# An antibody Fv against a Ditrysia chemosensory protein

The surface this antibody covers combines a polar loop early in the target's chain, parts of neighboring helices, and an acidic loop leading into one of them. The target is a chemosensory protein from Ditrysia. Every structure and binding effect described here is predicted by computation, not measured.

Target sequence: MKIFLIFALALAACSAETYTTENDNFDITAVVADTEALRKLTNCFIDKGECDTVGAGFKEDLGEAVEQACKKCTDAQKHIFKHFIAGLKEKLPAENQAFRNKYDPQNKYFVALEEAVAKY

Starting heavy and light chains: VH: QVQLVQSGAEVKKPGASVKVSCKASGYEDTNRAIHWVRQAPGQGLEWMGRIERDPSDIKYAPRLQDRVTMTRDTSTSTVYMELSSLRSEDTAVYYCARLQRTLPNYWGQGTTVTVSS VL: DVVMTQSPLSLPVTLGQPASISCKSSQSVLSYYGITFLNWFQQRPGQSPRRLIYEVSNRDSGVPDRFSGSGSGTDFTLKISRVEAEDVGVYYCMQNFGPPYTFGQGTRLEIK

Structure prediction before any mutation:
Amino acid sequence: MKIFLIFALALAACSAETYTTENDNFDITAVVADTEALRKLTNCFIDKGECDTVGAGFKEDLGEAVEQACKKCTDAQKHIFKHFIAGLKEKLPAENQAFRNKYDPQNKYFVALEEAVAKY
Amino acid sequence: QVQLVQSGAEVKKPGASVKVSCKASGYEDTNRAIHWVRQAPGQGLEWMGRIERDPSDIKYAPRLQDRVTMTRDTSTSTVYMELSSLRSEDTAVYYCARLQRTLPNYWGQGTTVTVSS
Amino acid sequence: DVVMTQSPLSLPVTLGQPASISCKSSQSVLSYYGITFLNWFQQRPGQSPRRLIYEVSNRDSGVPDRFSGSGSGTDFTLKISRVEAEDVGVYYCMQNFGPPYTFGQGTRLEIK
Repeated sequence: MKIFLIFALALAACSAETYTTENDNFDITAVVADTEALRKLTNCFIDKGECDTVGAGFKEDLGEAVEQACKKCTDAQKHIFKHFIAGLKEKLPAENQAFRNKYDPQNKYFVALEEAVAKY
Repeated sequence: QVQLVQSGAEVKKPGASVKVSCKASGYEDTNRAIHWVRQAPGQGLEWMGRIERDPSDIKYAPRLQDRVTMTRDTSTSTVYMELSSLRSEDTAVYYCARLQRTLPNYWGQGTTVTVSS
Repeated sequence: DVVMTQSPLSLPVTLGQPASISCKSSQSVLSYYGITFLNWFQQRPGQSPRRLIYEVSNRDSGVPDRFSGSGSGTDFTLKISRVEAEDVGVYYCMQNFGPPYTFGQGTRLEIK
């Protein structure tokens, strides 16, 4: 009679890969409320202005995040992206079009992206 | 946790080049941006540049941009910094570092490069 | 380039007494959305640098609470409330607003 299944339970830490969380505390609501702050951040993303360290950090993952509907985003990053998109659409229509032209030139990804972040 | 391990000490003559490696390993993503910082004996810290996850996205310190080249091999999680046309004032400890805004920073152990005739 | 200027460059301190290090930037390191990109690093003898403080006043994990940072505009301060023997080393302020990132000259803290 075998009674040896005293396994040390190896809890495999199974976590989905996410983007770096270093900017998850970013206050997107304050940025969207200030049209010039939103414009400067957007100009970093569309290559029309310099990036500070935060803008550069977001930009590094931005292309993949658009293409994959923010699959690797944390909840905080989905919240940030949702409010960025909404603010850009409302306040900066020319920059919004330039953003779409750079990151979704064939209009393939944005609907799925907006749906994926909508409730955050 | 990430650990950065650099290549060993180098002794070079003026006019030569040196290439220092920095290998990232650990439980976290090992292909994030890497910065290079050097320190001459008895002196302060000098930022040399950074290479992003995308190997084509590089910023060099303007003072060094004509002599420094940074590359990376993402398959081995290794970054390289090459400094050419070496001078005696390039004698320094060269550090690689993963510098994150609100997350822990990680530094290599440093690589001593000595430039002497 | 943003020039970071520290004072003093040499700081002898009696064990258990406070220490204060000043850093001035040649221009603002404040982002358009309110982040001030000012950091403090410690380098103990024979070791790699270690960040203590980011964004003026936020301590990194594992940094003792006797270390604090403050400041605004272009004037910043690192304080050690009670200096301990392990605090011997060189302290650097650093801006990471944008490249090139720049360090102050360093302040050598010694026990007298």

Residues are numbered sequentially along each chain. Each design is made from the current lead, the best design so far, and compared with it.

## Light CDR1 and the heavy-chain loops

What happens when heavy Leu103Ser is combined with light Phe37Trp?

The design ranks far lower than the start, which remains the current lead. Heavy Leu103, in CDR3, rests against target Thr21 and Glu22, while light Phe37, in CDR1, covers target Asp52, Thr53 and Val54. The edited antibody cannot be placed reliably on the target, so its contacts are unknown. Lost packing at the serine or crowding at the tryptophan could be responsible.

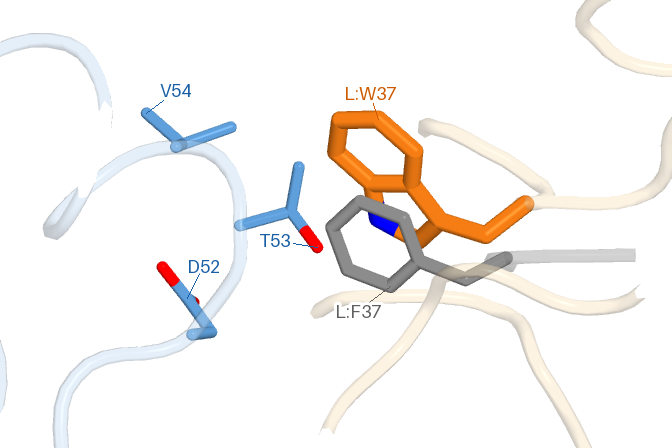
Light Phe37Trp beside target Asp52, Thr53 and Val54, with the old side chain gray, the new one orange and the target's residues blue. The close-ups each come from a single predicted structure, whose polar contacts are dashed; the discussion ignores those that don't recur across predictions.

How does heavy Arg53Tyr fare together with light Phe37Asn?

This pair is expected to hurt badly and is dropped. Heavy Arg53, in CDR2, lies against target Glu60 and hydrogen-bonds to it through its own backbone. The edits remove both a positive charge beside that acid and the ring covering target Asp52 to Val54. With no dependable model of the new complex, neither loss can be singled out.

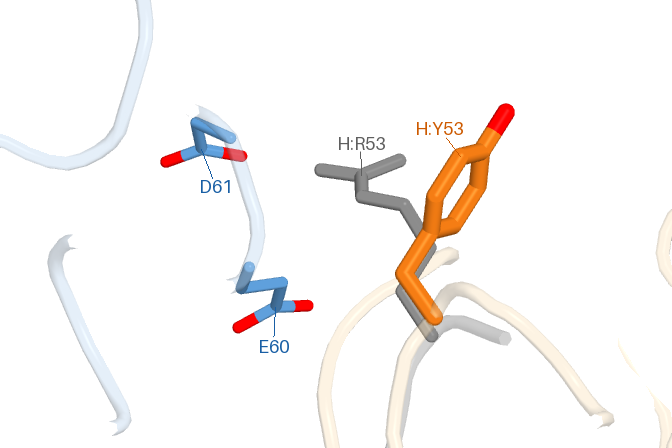
Heavy Arg53Tyr with target Glu60 and Asp61.

What does light Tyr32Val do?

It is predicted to stabilize the complex, and this design becomes the current lead. The CDR1 tyrosine leans on target Lys40, whereas valine meets both Ala37 and Lys40 on that helix. Light Tyr33 also reaches target Ala37, and heavy Gln100 and Arg101 gain packing on target Glu22 and Thr53, respectively. The smaller side chain may let the antibody settle closer.

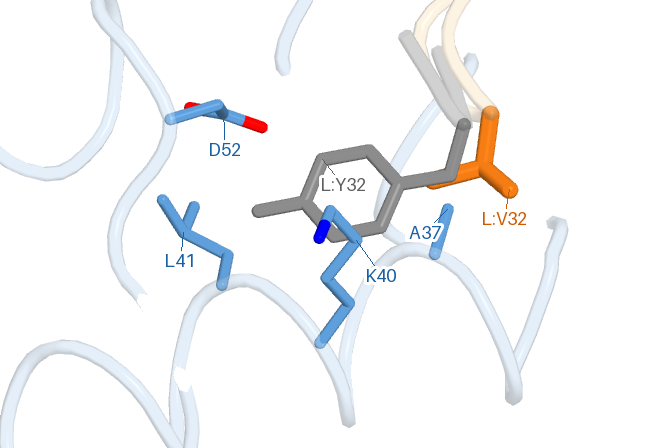
Light Tyr32Val with target Ala37, Lys40, Leu41 and Asp52.

## The target's polar loop and acidic helix

What follows from heavy Arg32Tyr plus heavy Arg101Gln?

The design ranks lower, so both arginines stay. In the current lead, heavy Arg32 in CDR1 forms salt bridges with target Glu60 and Asp61, bonds to the backbone of Gly57 and touches Thr20. Tyrosine there holds no lasting contact. Glutamine at heavy 101, in CDR3, keeps the backbone hydrogen bond to target Glu22, but loses the bonds to Asn23 and Asn25 and the packing on Thr53 and Val54. Long, positive side chains seem to suit this acidic surface, though each edit's share is unknown.

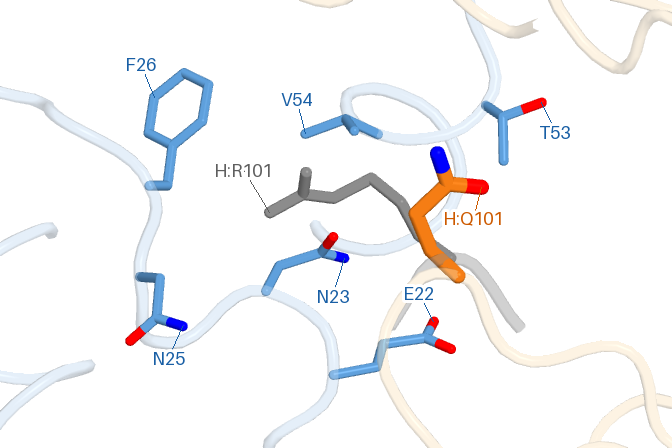
Heavy Arg101Gln with target Glu22, Asn23, Asn25, Thr53 and Val54.

Does light Ile35Leu change the ranking?

Hardly at all, and the current lead stands. Either side chain at this CDR1 position rests on target Phe26, as befits two hydrophobic residues of equal size. Light Asn96 and Tyr101 lose hydrogen bonds to target Thr53, and Asn96 packs against it instead, with no evident net cost.

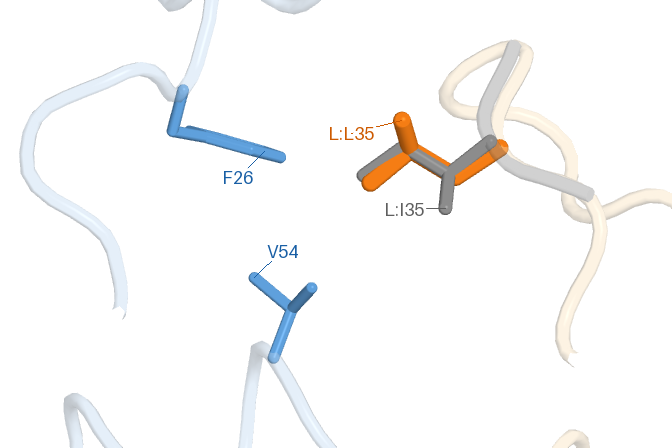
Light Ile35Leu with target Phe26 and Val54.

Where does heavy Arg53His rank?

It comes out about level with the current lead and is not kept. Histidine still touches and hydrogen-bonds to target Glu60, but lacks arginine's salt bridge to Asp61. Heavy Arg32 also loses its salt bridges to those acids, while gaining a bond to the backbone of target Thr18. Individual salt bridges may be worth little here, perhaps because water competes for the charges.

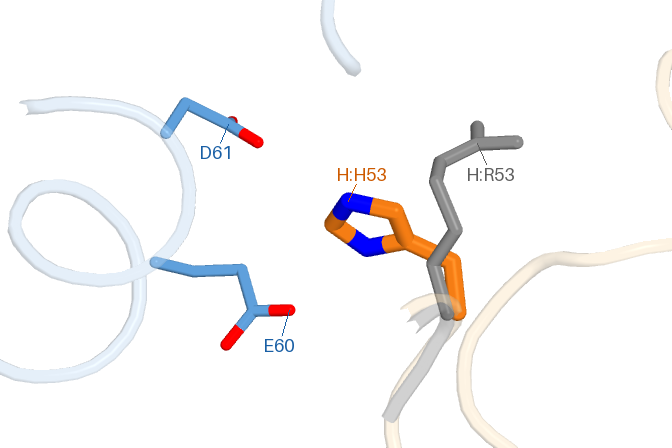
Heavy Arg53His with target Glu60 and Asp61, the old binder laid onto the new pose.

What is the effect of heavy Thr102Arg?

The edit is predicted to be roughly neutral, so threonine stays. This CDR3 residue already hydrogen-bonds to the backbone of target Glu22. Arginine does likewise, adds a bond to the backbone of target Thr21 and lies against Asn25. The cost of ordering a long, flexible side chain may cancel these additions.

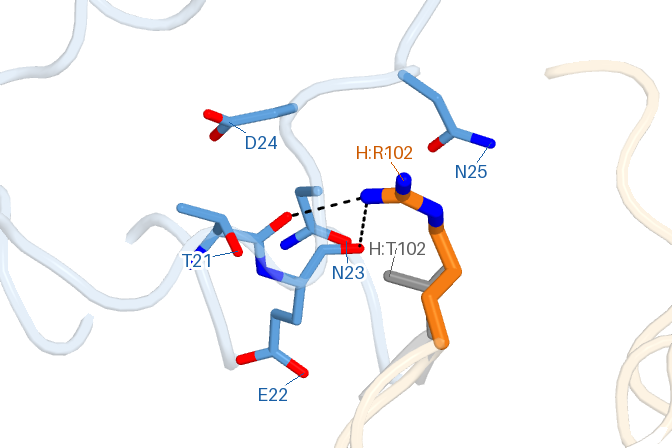
Heavy Thr102Arg with the target loop from Thr21 to Asn25.

How do heavy Gln100Tyr and light Phe97Leu perform as a pair?

They are expected to help, and both CDR3 edits enter the current lead. Heavy Gln100 hydrogen-bonds to target Thr20 and touches Glu22, while tyrosine packs against both. Light Phe97 only grazes target Asp52, whereas leucine's backbone hydrogen-bonds to the backbone of Thr53. Some contacts elsewhere go, including that of heavy Leu103 with target Thr21. The gain could come from the broad ring, a better-seated light loop, or both.

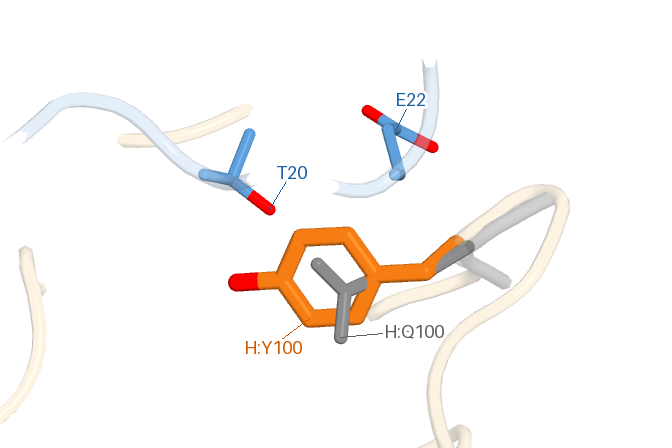
Heavy Gln100Tyr with target Thr20 and Glu22.

## Nonpolar packing on the target's loops and helices

What comes of pairing light Phe37Trp with light Gly98Asn?

The pair is predicted to destabilize the complex and is set aside. Tryptophan covers target Thr53 and Val54 just as phenylalanine does. Light Gly98, in CDR3, skims target Asp52, but asparagine finds no steady partner. Despite some new contacts elsewhere, light Tyr33 loses its hydrogen bond to target Asp52, and light Leu97 its backbone bond to Thr53. A larger ring or the loss of glycine's flexibility may shift these loops. Both designs carrying light Trp37 rank lower, but neither isolates it.

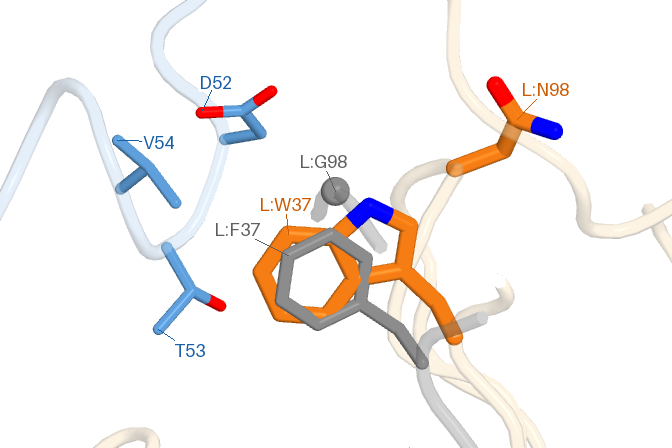
Light Phe37Trp and Gly98Asn with target Asp52, Thr53 and Val54.

How does heavy Leu103Tyr compare with the current lead?

It ranks far lower, and leucine is retained. Leucine rests on target Glu22, while tyrosine also touches Thr20 and hydrogen-bonds to Thr21. However, heavy Arg32 loses its packing on target Thr20 and its salt bridge to Glu22, and heavy Arg101 loses its bond to target Asn25. The bulkier residue appears to make its contacts at its neighbors' expense.

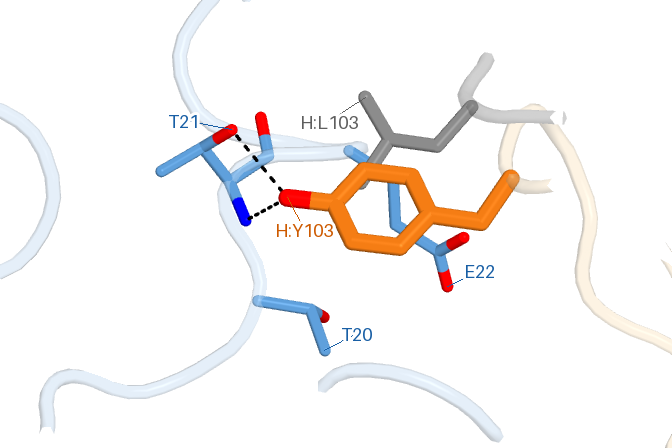
Heavy Leu103Tyr with target Thr20, Thr21 and Glu22.

And what about light Tyr33Val?

This edit is expected to hurt greatly and is not carried forward. The CDR1 tyrosine spans target Phe26, Val31, Ala37, Leu41, Asp52 and Val54, and hydrogen-bonds to Asp52. Valine reaches only target Phe26 and Val31, probably leaving much of this largely hydrophobic patch unfilled. The same substitution thus has opposite outcomes at light positions 32 and 33.

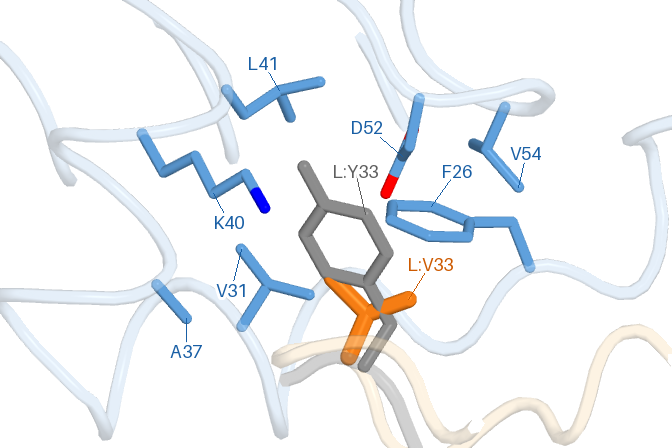
Light Tyr33Val with target Phe26, Val31, Ala37, Leu41, Asp52 and Val54.

## Beside the target's glutamates

What difference does heavy Glu52Ala make?

The design ranks higher and takes over as the current lead. Heavy Glu52, in CDR2, holds a negative charge close to target Glu60, which alanine merely brushes. Relief of that repulsion is the likely benefit, even though heavy Arg32 gives up its salt bridge to the same glutamate.

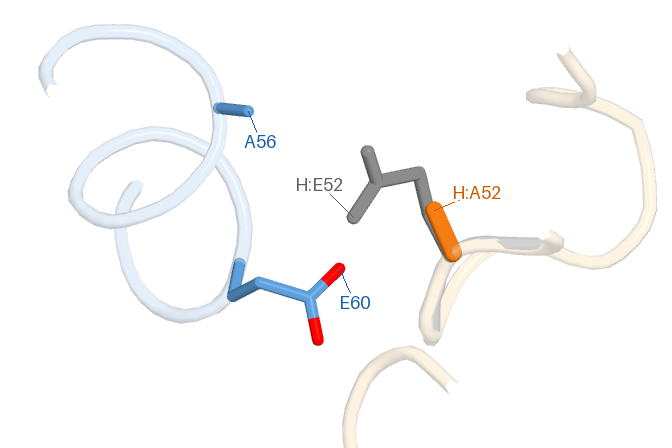
Heavy Glu52Ala with target Ala56 and Glu60.

How does the complex respond to light Pro99Tyr?

Its predicted stability is essentially unchanged, and proline stays. This CDR3 proline sits at the fringe of target Glu50 and Cys51, while tyrosine packs against Glu50. Light Ile35 and Phe37 gain contact with target Phe26 and Val54, respectively, but light Leu97 loses its backbone bond to target Thr53. The gains and the loss may offset each other.

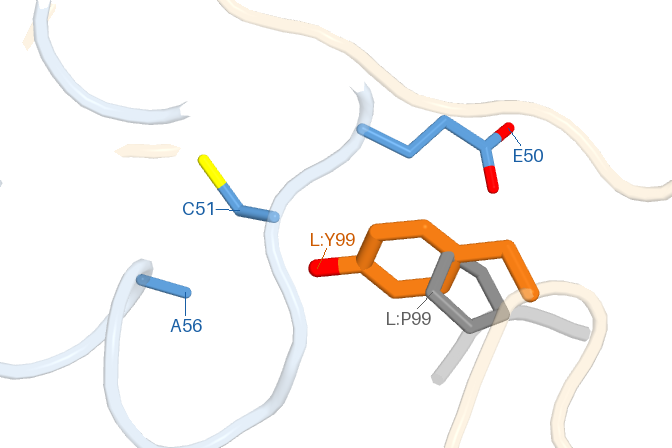
Light Pro99Tyr with target Glu50, Cys51 and Ala56.

What results from heavy Tyr100Asp?

It is predicted to destabilize the complex, so the current lead holds. Tyrosine lies against target Thr20 and Glu22, whereas aspartate keeps no consistent contact. Heavy Arg32 also loses its salt bridge to target Glu22 and its bond to the Gly57 backbone. A short, negative side chain probably both forfeits the packing and sits poorly near the glutamate.

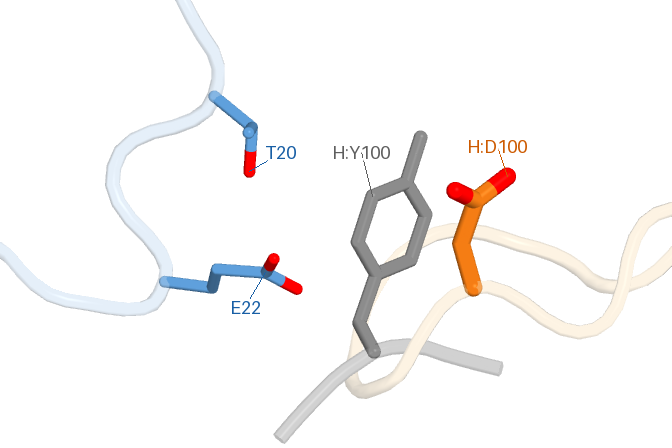
Heavy Tyr100Asp with target Thr20 and Glu22.

## The whole interface

Which design ranks highest?

It is the one carrying light Tyr32Val, light Phe97Leu, heavy Gln100Tyr and heavy Glu52Ala. It ranks far above the start, and its interface is modelled with confidence.

Its sequences are: VH: QVQLVQSGAEVKKPGASVKVSCKASGYEDTNRAIHWVRQAPGQGLEWMGRIARDPSDIKYAPRLQDRVTMTRDTSTSTVYMELSSLRSEDTAVYYCARLYRTLPNYWGQGTTVTVSS VL: DVVMTQSPLSLPVTLGQPASISCKSSQSVLSVYGITFLNWFQQRPGQSPRRLIYEVSNRDSGVPDRFSGSGSGTDFTLKISRVEAEDVGVYYCMQNLGPPYTFGQGTRLEIK

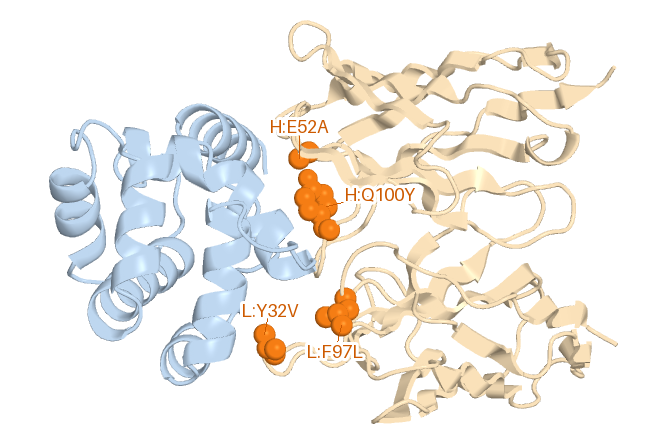
The final complex, with the target pale blue, the binder pale orange and the side chains that differ from the start as orange spheres.

What does this target want from a binder?

On the light chain, the predictions favor a large aromatic, Tyr33, on the target's hydrophobic patch, with a compact valine beside it at 32. They also support keeping light Phe37 against target Thr53 and glycine at light 98, although these are only changed in paired edits.

On the heavy chain, they favor keeping the pair Arg32 and Arg101 facing the acidic, polar surface, with tyrosine at 100, a medium-sized hydrophobic residue at 103 and a small, neutral one at 52. Light 35 and 99 and heavy 53 and 102 tolerate the substitutions tried. The predictions argue against negative charges near target Glu22 and Glu60, against shrinking light Tyr33, and against bulk at heavy 103 that disturbs the arginines' contacts.